# Minibinder variants against an ABM domain-containing protein

The target is an ABM domain-containing protein from Gammaproteobacteria, and the sequence shown may be a single domain of it.

Target sequence: MEQVIEMVSFKLIEGTSAQTYIAASEQSQAFVASQPGFLYRSLSHDAASDSWTDVVYWQDMEAAKKAGEQFKSHADCQPLMALIEPNSVDMRHQLIKMSSCNS

Starting minibinder, 81 residues: SLTEEEKKIFEKLGRKYKPKILELLEKNKGKSFLEIYQAVVAELVDDIREDLEKMGETEVFAPAKAIYYILKNRKRIIGVN

Co-folded model of the target and the binder:
């Protein structure tokens, strides 16, 4: 099974500090890291566009989809989701075809 | 951007949940838009997700889009300032 990259790009609701969002992302990490097939996660910010990207690597597409279903309702993920401007969200799942981080 | 069909669905949801939204607006009177939005999400996101899934709308952020739209347009949709 090919590994999967999950890329979520978004903006924050106006008035939300970067520090508040980072703390909420860290609060969700215990849940995300506990999901079967979790490999790696990073959160990044582009100052020029004031946009954020949350990247998660999963063992396969099934793992990514199952984690997404659990994420929708998990209490530790609700503070994170409530800070995101919902019309700004672009979410993609893609099959990894080459990676320098083997095994 | 929302389609006209999405707007109609969200307006219908605004009318369905009007009594609870009015209650939450009163309980959170004087708070910022962000605080009010978060209070409505905390109370209604699961119910609105269920309604949207019955209509075939399964995107993770669909309930948040609905709540955001209803609150941004609350004067028109549910008759409050």
């Amino acid at each position: 099974m090919e590994q999967v990259i999950e890329m979520v790009s978004f903006k924050l609701i106006e008035g939300t500090s970067a520090q508040t969002y980072i703390a909420a992302s860290e609060q969700s990490q215990a849940f995300v890291a506990s999901q079967p097939g979790f490999l790696y996660r990073s959160l990044s910010h582009d100052a020029a566009s004031d946009s954020w990207t949350d990247v998660v690597y999963w063992q396969d597409m099934e793992a990514a989809k199952k984690a997404g279903e659990q994420f929708k309702s998990h209490a530790d993920c609700q503070p994170l989701m409530a800070l995101i401007e919902p019309n700004s969200v672009d979410m993609r799942h893609q099959l990894i075809k080459m990676s320098s981080c083997n095994s | 951007s929302l389609t006209e069909e999405e707007k109609k669905i969200f307006e219908k949801l605004g009318r369905k949940y009007k009594p609870k939204i009015l209650e939450l607006l009163e309980k959170n009177k004087g708070k910022s838009f962000l605080e009010i939005y978060q209070a409505v999400v905390a109370e209604l996101v699961d119910d609105i997700r269920e309604d949207l899934e019955k209509m075939g709308e399964t995107e993770v952020f669909a309930p948040a889009k609905a709540i955001y739209y209803i609150l941004k347009n609350r004067k028109r949709i549910i008759g409050v300032n």

The site is a largely helical stretch of the target from Gly68 to Val89, together with the loop residues Ile13 and Thr16. The binder faces it with helices 2 and 3 and the loop between them.

All structures and outcomes here are computed predictions, not laboratory measurements. Each round compares one mutation with the reference, meaning the best design so far, which at first is the starting minibinder.

## Round 1: F61V

Phe61, in helix 3 of the binder, rests against the target's Met81, Ile84, Pro86 and Val89. If F61V is applied, predicted binding drops sharply. The variant cannot be placed confidently on the target, and the reference stands. Valine is probably too short to fill this hydrophobic patch as the ring does.

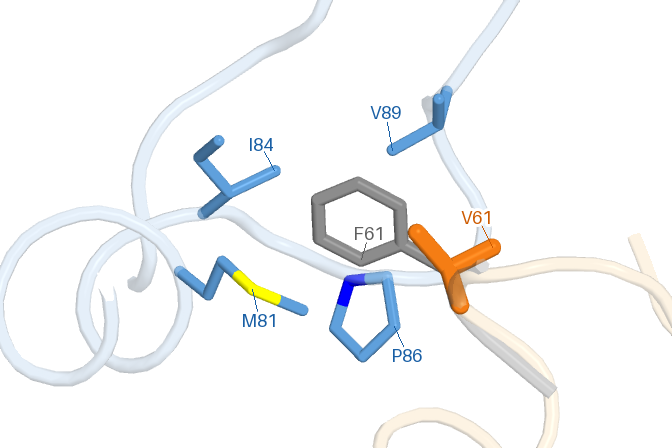
F61V, with the old side chain in gray, the new one in orange, and target residues Met81, Ile84, Pro86 and Val89 in blue. Dashes in these pictures mark polar contacts in a single prediction; the text follows the consensus of the predictions, so the two can differ.

## Round 2: R49Y

Binder Arg49, in helix 2, lies along the target's Lys72, bringing like charges close together. The R49Y variant seems, in the prediction, to bind less strongly than the reference. No reliable bound arrangement emerges, so Arg49 stays. A long, flexible side chain may be worth more here than relief from charge repulsion.

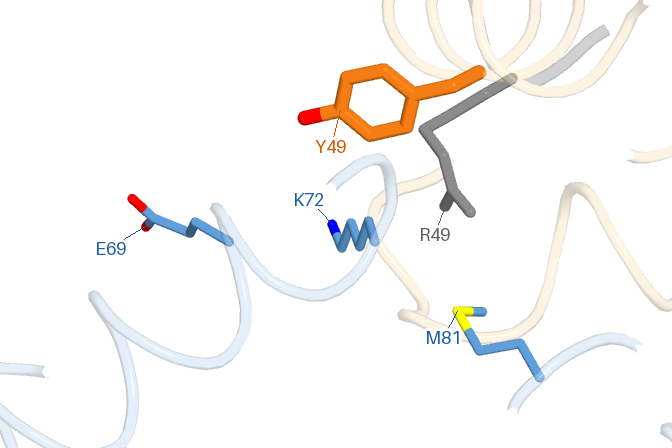
R49Y beside target residues Glu69, Lys72 and Met81.

## Round 3: L34F

Leu34, in the binder's helix 2, touches the target's loop residue Ile13. The modelled complex bearing L34F is likely looser than the reference complex. Its geometry is uncertain, and leucine is retained. Both side chains are hydrophobic, so the difficulty may be the ring's size or shape.

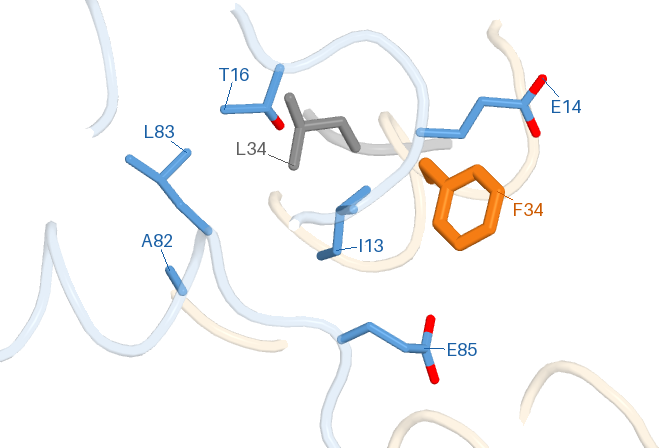
L34F with nearby target residues, including Ile13, Thr16, Ala82 and Leu83.

## Round 4: K65W

Binder Lys65, in helix 3, leans on the target's Pro86. The K65W change is predicted to hurt binding. The variant has no dependable position on the target and is set aside. Lysine's slender carbon chain plausibly fits against the proline where a bulky indole does not.

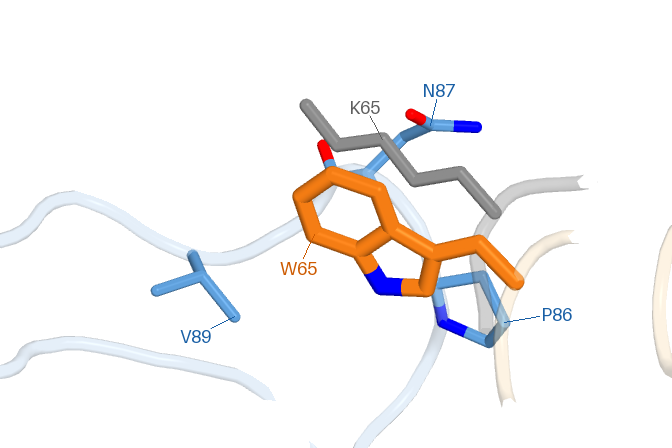
K65W next to target residues Pro86, Asn87 and Val89.

## Round 5: Y68F

Further along helix 3, binder Tyr68 covers the target's Glu85 and Pro86. For the Y68F variant, the computed verdict is weaker binding. The prediction gives no trustworthy placement, and tyrosine stays. Only the hydroxyl is removed, which suggests that a polar tip suits the neighborhood of Glu85, although no specific hydrogen bond is identified.

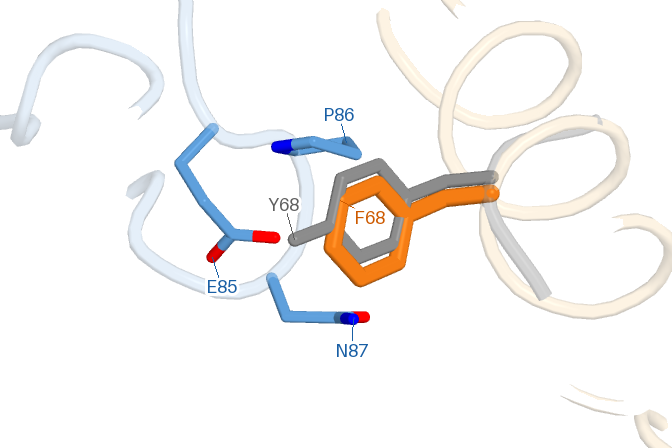
Y68F with target residues Glu85, Pro86 and Asn87.

## Round 6: D46F

Asp46, in the binder's helix 2, makes no consistent contact with the target. With D46F applied, predicted binding rises substantially, and this variant becomes the reference.

Phe46 settles against the target's Ser73 and Gln78. Contacts also appear elsewhere, as binder Leu34, Val41 and Val45 meet target Thr16, Ala82 and Gln78, respectively. The ring probably bridges a gap that the short, charged aspartate leaves open, helping helix 2 seat along its length.

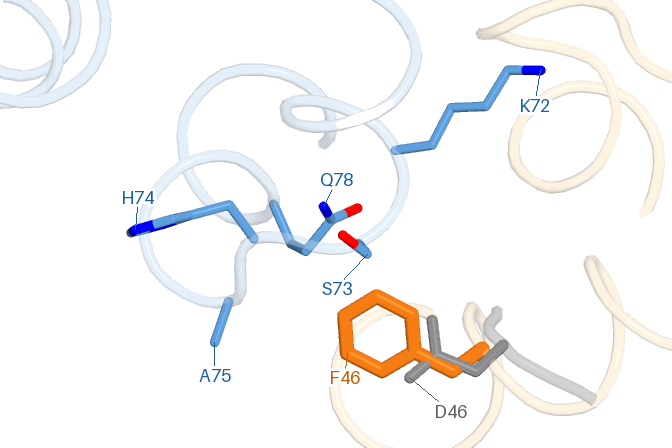
D46F beside target residues Lys72, Ser73, His74, Ala75 and Gln78.

## Round 7: Q38S

Binder Gln38, in helix 2, only grazes the target's Ala82 and Leu83. The Q38S variant appears in the model to bind less strongly than the new reference, so glutamine is kept. Serine still brushes Ala82 but no longer reaches Leu83. Such faint contacts do little to explain the result.

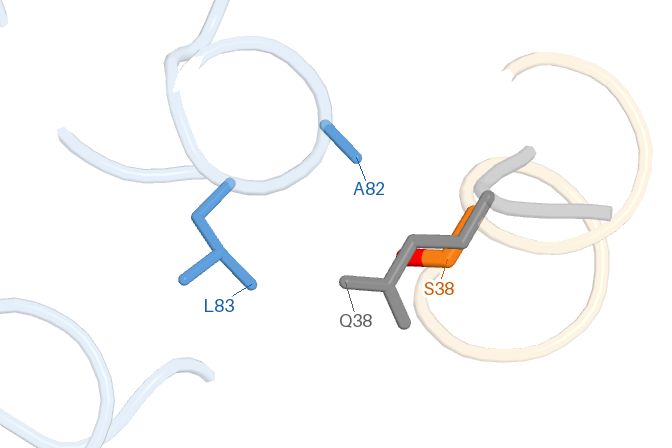
Q38S near target residues Ala82 and Leu83.

## Round 8: Y68K

In the reference, binder Tyr68 still lies over the target's Glu85 and Pro86. The complex bearing Y68K is predicted to be far looser, and the mutation is dropped.

Lys68 touches the same residues and adds a salt bridge to Glu85, while binder Leu34 loses target Thr16. A charge pair apparently cannot replace the broad face of the ring. Taken with Y68F, this suggests that both the ring and the hydroxyl of tyrosine contribute.

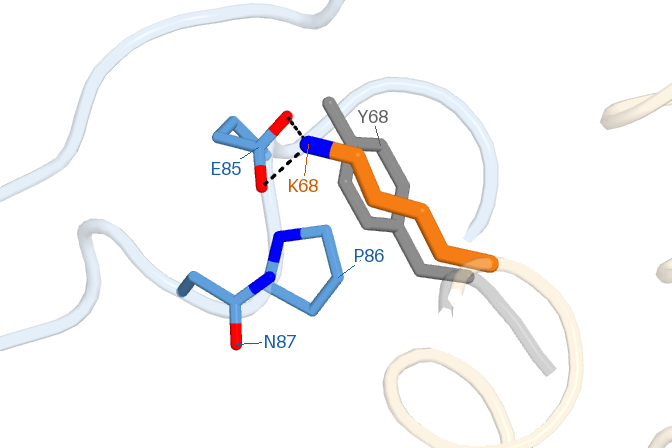
Y68K alongside target residues Glu85, Pro86 and Asn87.

## Round 9: V41I

Binder Val41, in helix 2, sits against the target's Ala82. The V41I change helps predicted binding and joins D46F in the reference.

Ile41 keeps the same partner, and binder Leu34 loses its contact with target Thr16, so the contacts alone do not account for the gain. The extra carbon may fill the space over the small alanine more snugly.

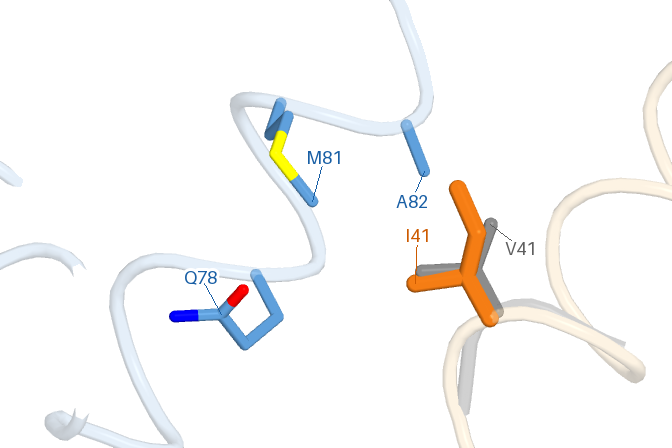
V41I with target residues Gln78, Met81 and Ala82.

## Round 10: F61L

Binder Phe61 now nestles among the target's Met81, Ile84 and Val89. For F61L, the prediction comes down to much weaker binding, and phenylalanine stays.

Leu61 reaches Met81 and Val89 but not Ile84. Binder Val45 also parts from target Gln78, and binder Ala64 from target Met81 and Pro86. Since valine fares badly too, this patch probably needs the size and flat shape of the ring as well as its hydrophobicity.

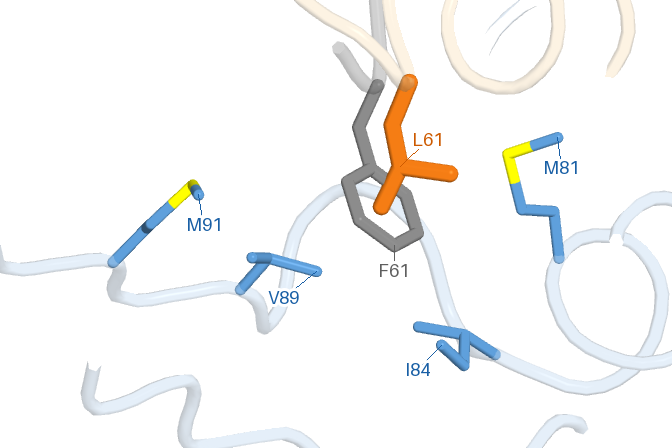
F61L among target residues Met81, Ile84, Val89 and Met91.

## Round 11: K65T

Binder Lys65 continues to rest on the target's Pro86. If K65T is introduced, binding is expected to fall steeply. No convincing docked arrangement is found, and the reference is unchanged. Threonine is short, β-branched and less favorable in a helix. Together with K65W, the result points to a preference for a long, unbranched side chain.

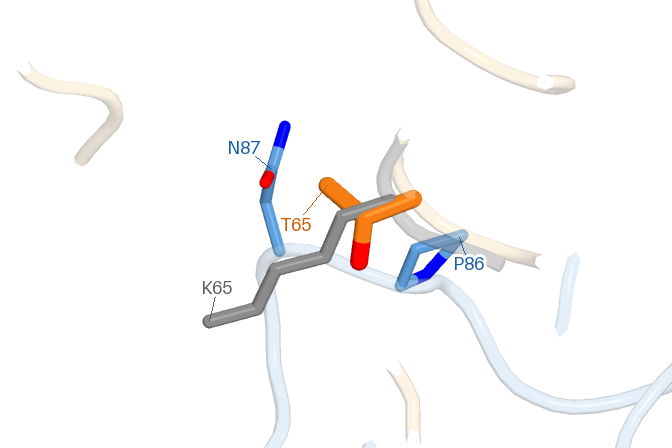
K65T next to target residues Pro86 and Asn87.

## Round 12: F46E

In the current reference, binder Phe46 contacts the target's Ser73, Ala75 and Gln78. The modelled F46E variant seems to bind far less strongly and is not carried forward.

Glu46 finds no stable partner. Binder Ile41 and Val45 lose target Ala82 and Gln78, and binder Arg49 loses a hydrogen bond to the backbone of target Lys72. Like the original aspartate, glutamate probably prefers water to this surface, leaving helix 2 poorly seated.

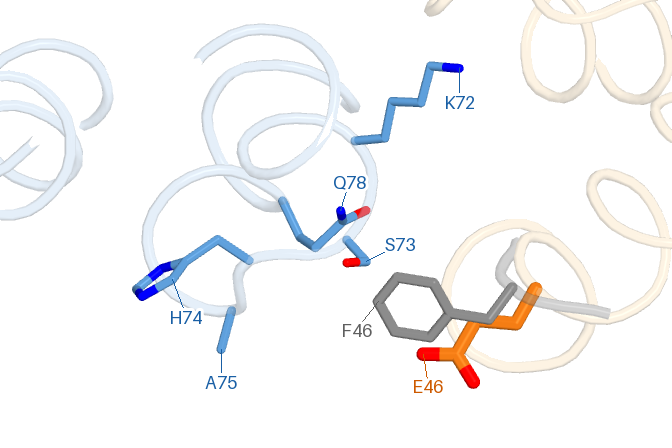
F46E beside target residues Lys72, Ser73, His74, Ala75 and Gln78.

## Round 13: E53L

Binder Glu53, in helix 2, forms a salt bridge with the target's Lys72 and lies near the target's like-charged Glu69. The computed complex with E53L is likely much looser than the reference, so glutamate is retained. Leu53 makes no lasting contact. The lost attraction to Lys72 appears to outweigh any repulsion removed.

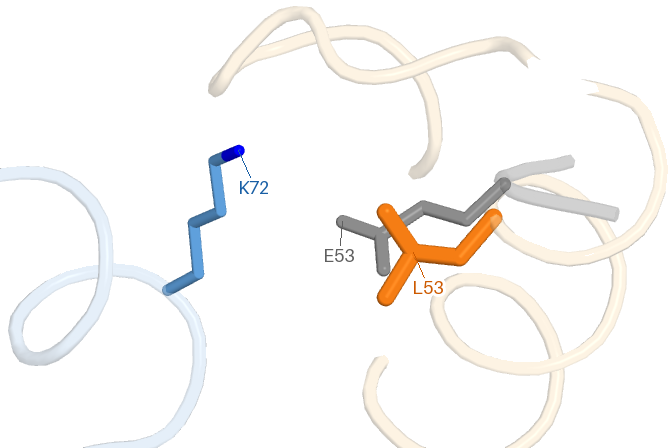
E53L with target residue Lys72.

## Round 14: F46N

Here a neutral amide replaces binder Phe46, the ring lying against the target's Ser73, Ala75 and Gln78. The F46N change hurts predicted binding, and Phe46 remains.

Asn46 only skims target Lys72, Ser73 and Gln78. The penalty is milder than with glutamate, which suggests that losing the ring's packing is one cost and adding a negative charge is another.

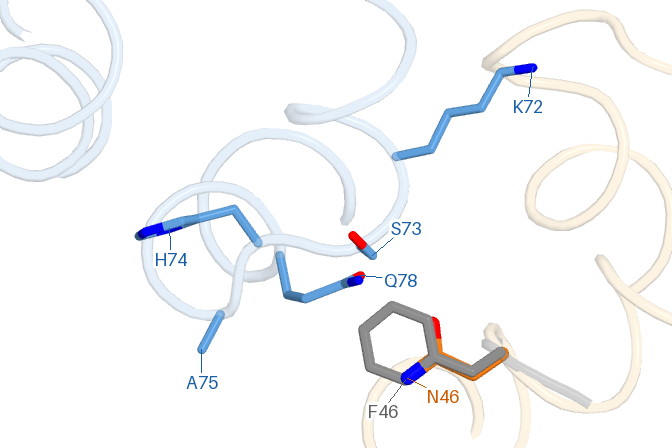
F46N near target residues Lys72, Ser73, His74, Ala75 and Gln78.

## Round 15: R49Q

Despite their like charges, binder Arg49 runs along the target's Lys72 and, in this reference, hydrogen-bonds to its backbone. The upshot for R49Q is much poorer predicted binding, so arginine is kept.

Gln49 still touches Lys72, but the hydrogen bond is gone. With tyrosine also disfavored, arginine's combination of reach and hydrogen-bond donors is probably what suits this position.

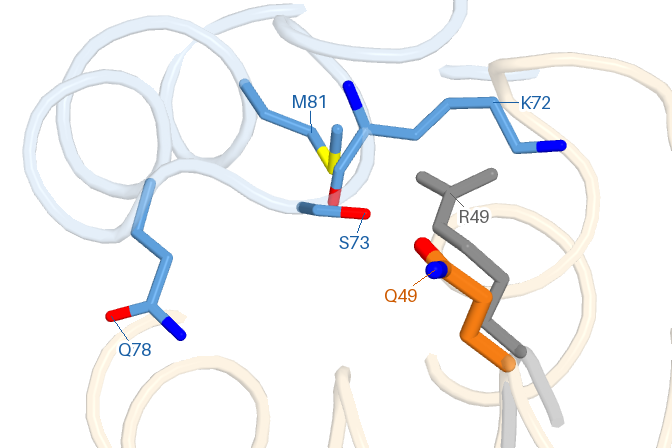
R49Q with target residues Lys72, Ser73, Gln78 and Met81.

## Round 16: A64Y

Binder Ala64, in helix 3, touches the target's Met81 and Pro86. If A64Y is applied, predicted binding goes up, and the variant becomes the reference.

Tyr64 keeps those contacts, extends to target Ala82 and hydrogen-bonds to target Gln78, although binder Val60 loses touch with target Phe71. The ring likely covers hydrophobic surface beyond alanine's reach while bringing its hydroxyl to a polar partner.

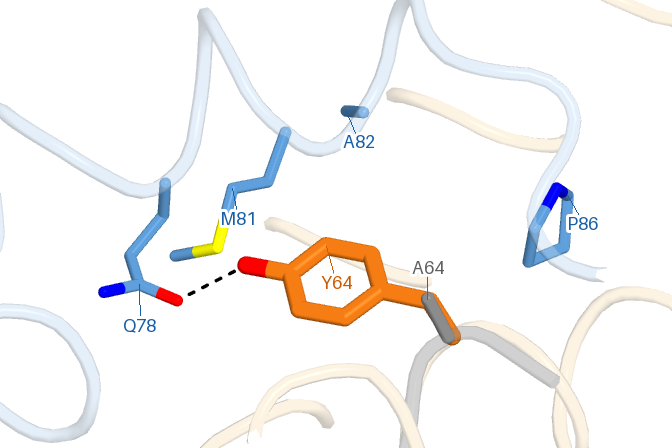
A64Y among target residues Gln78, Met81, Ala82 and Pro86.

## The design with V41I, D46F and A64Y

The best design overall carries V41I, D46F and A64Y. It is predicted to bind far better than the starting minibinder, and its interface is modelled with confidence.

Final sequence: SLTEEEKKIFEKLGRKYKPKILELLEKNKGKSFLEIYQAVIAELVFDIREDLEKMGETEVFAPYKAIYYILKNRKRIIGVN

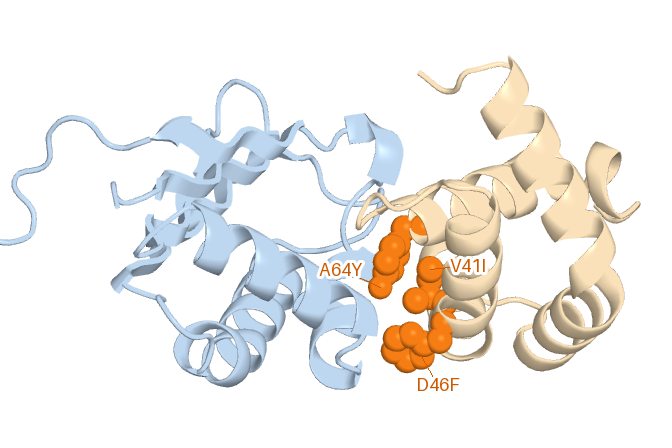
The whole final complex, with the target in pale blue, the binder in pale orange, and the side chains changed by V41I, D46F and A64Y as orange spheres.

## What the predictions favor against this target

On binder helix 3, the predictions favor aromatic side chains. Phe61 fills the target patch of Met81, Ile84, Pro86 and Val89, Tyr64 combines packing with a hydrogen bond to target Gln78, and Tyr68 covers target Glu85 and Pro86. Beside them, a slender lysine suits position 65.

On binder helix 2, they favor a ring at 46 against target Ser73 and Gln78, isoleucine at 41 over target Ala82, and leucine at 34 by target Ile13. Glutamine is preferred to serine at 38. The target's Lys72 is best met by binder Arg49 at its backbone and Glu53 at its charged tip. Binder Thr58 and Val60 also engage Lys72, and binder Tyr37 lies on target Ile13 and Ala82, but these positions are untested.

The predictions argue against smaller aliphatic residues at binder position 61, acidic or small polar residues at 46, and giving up the polar interactions at 49 and 53. They also disfavor threonine at 65 and phenylalanine or lysine at 68. Added rings appear to pay only where there is room and surface to cover: they improve predicted binding at 46 and 64 but weaken it at 34, 49 and 65.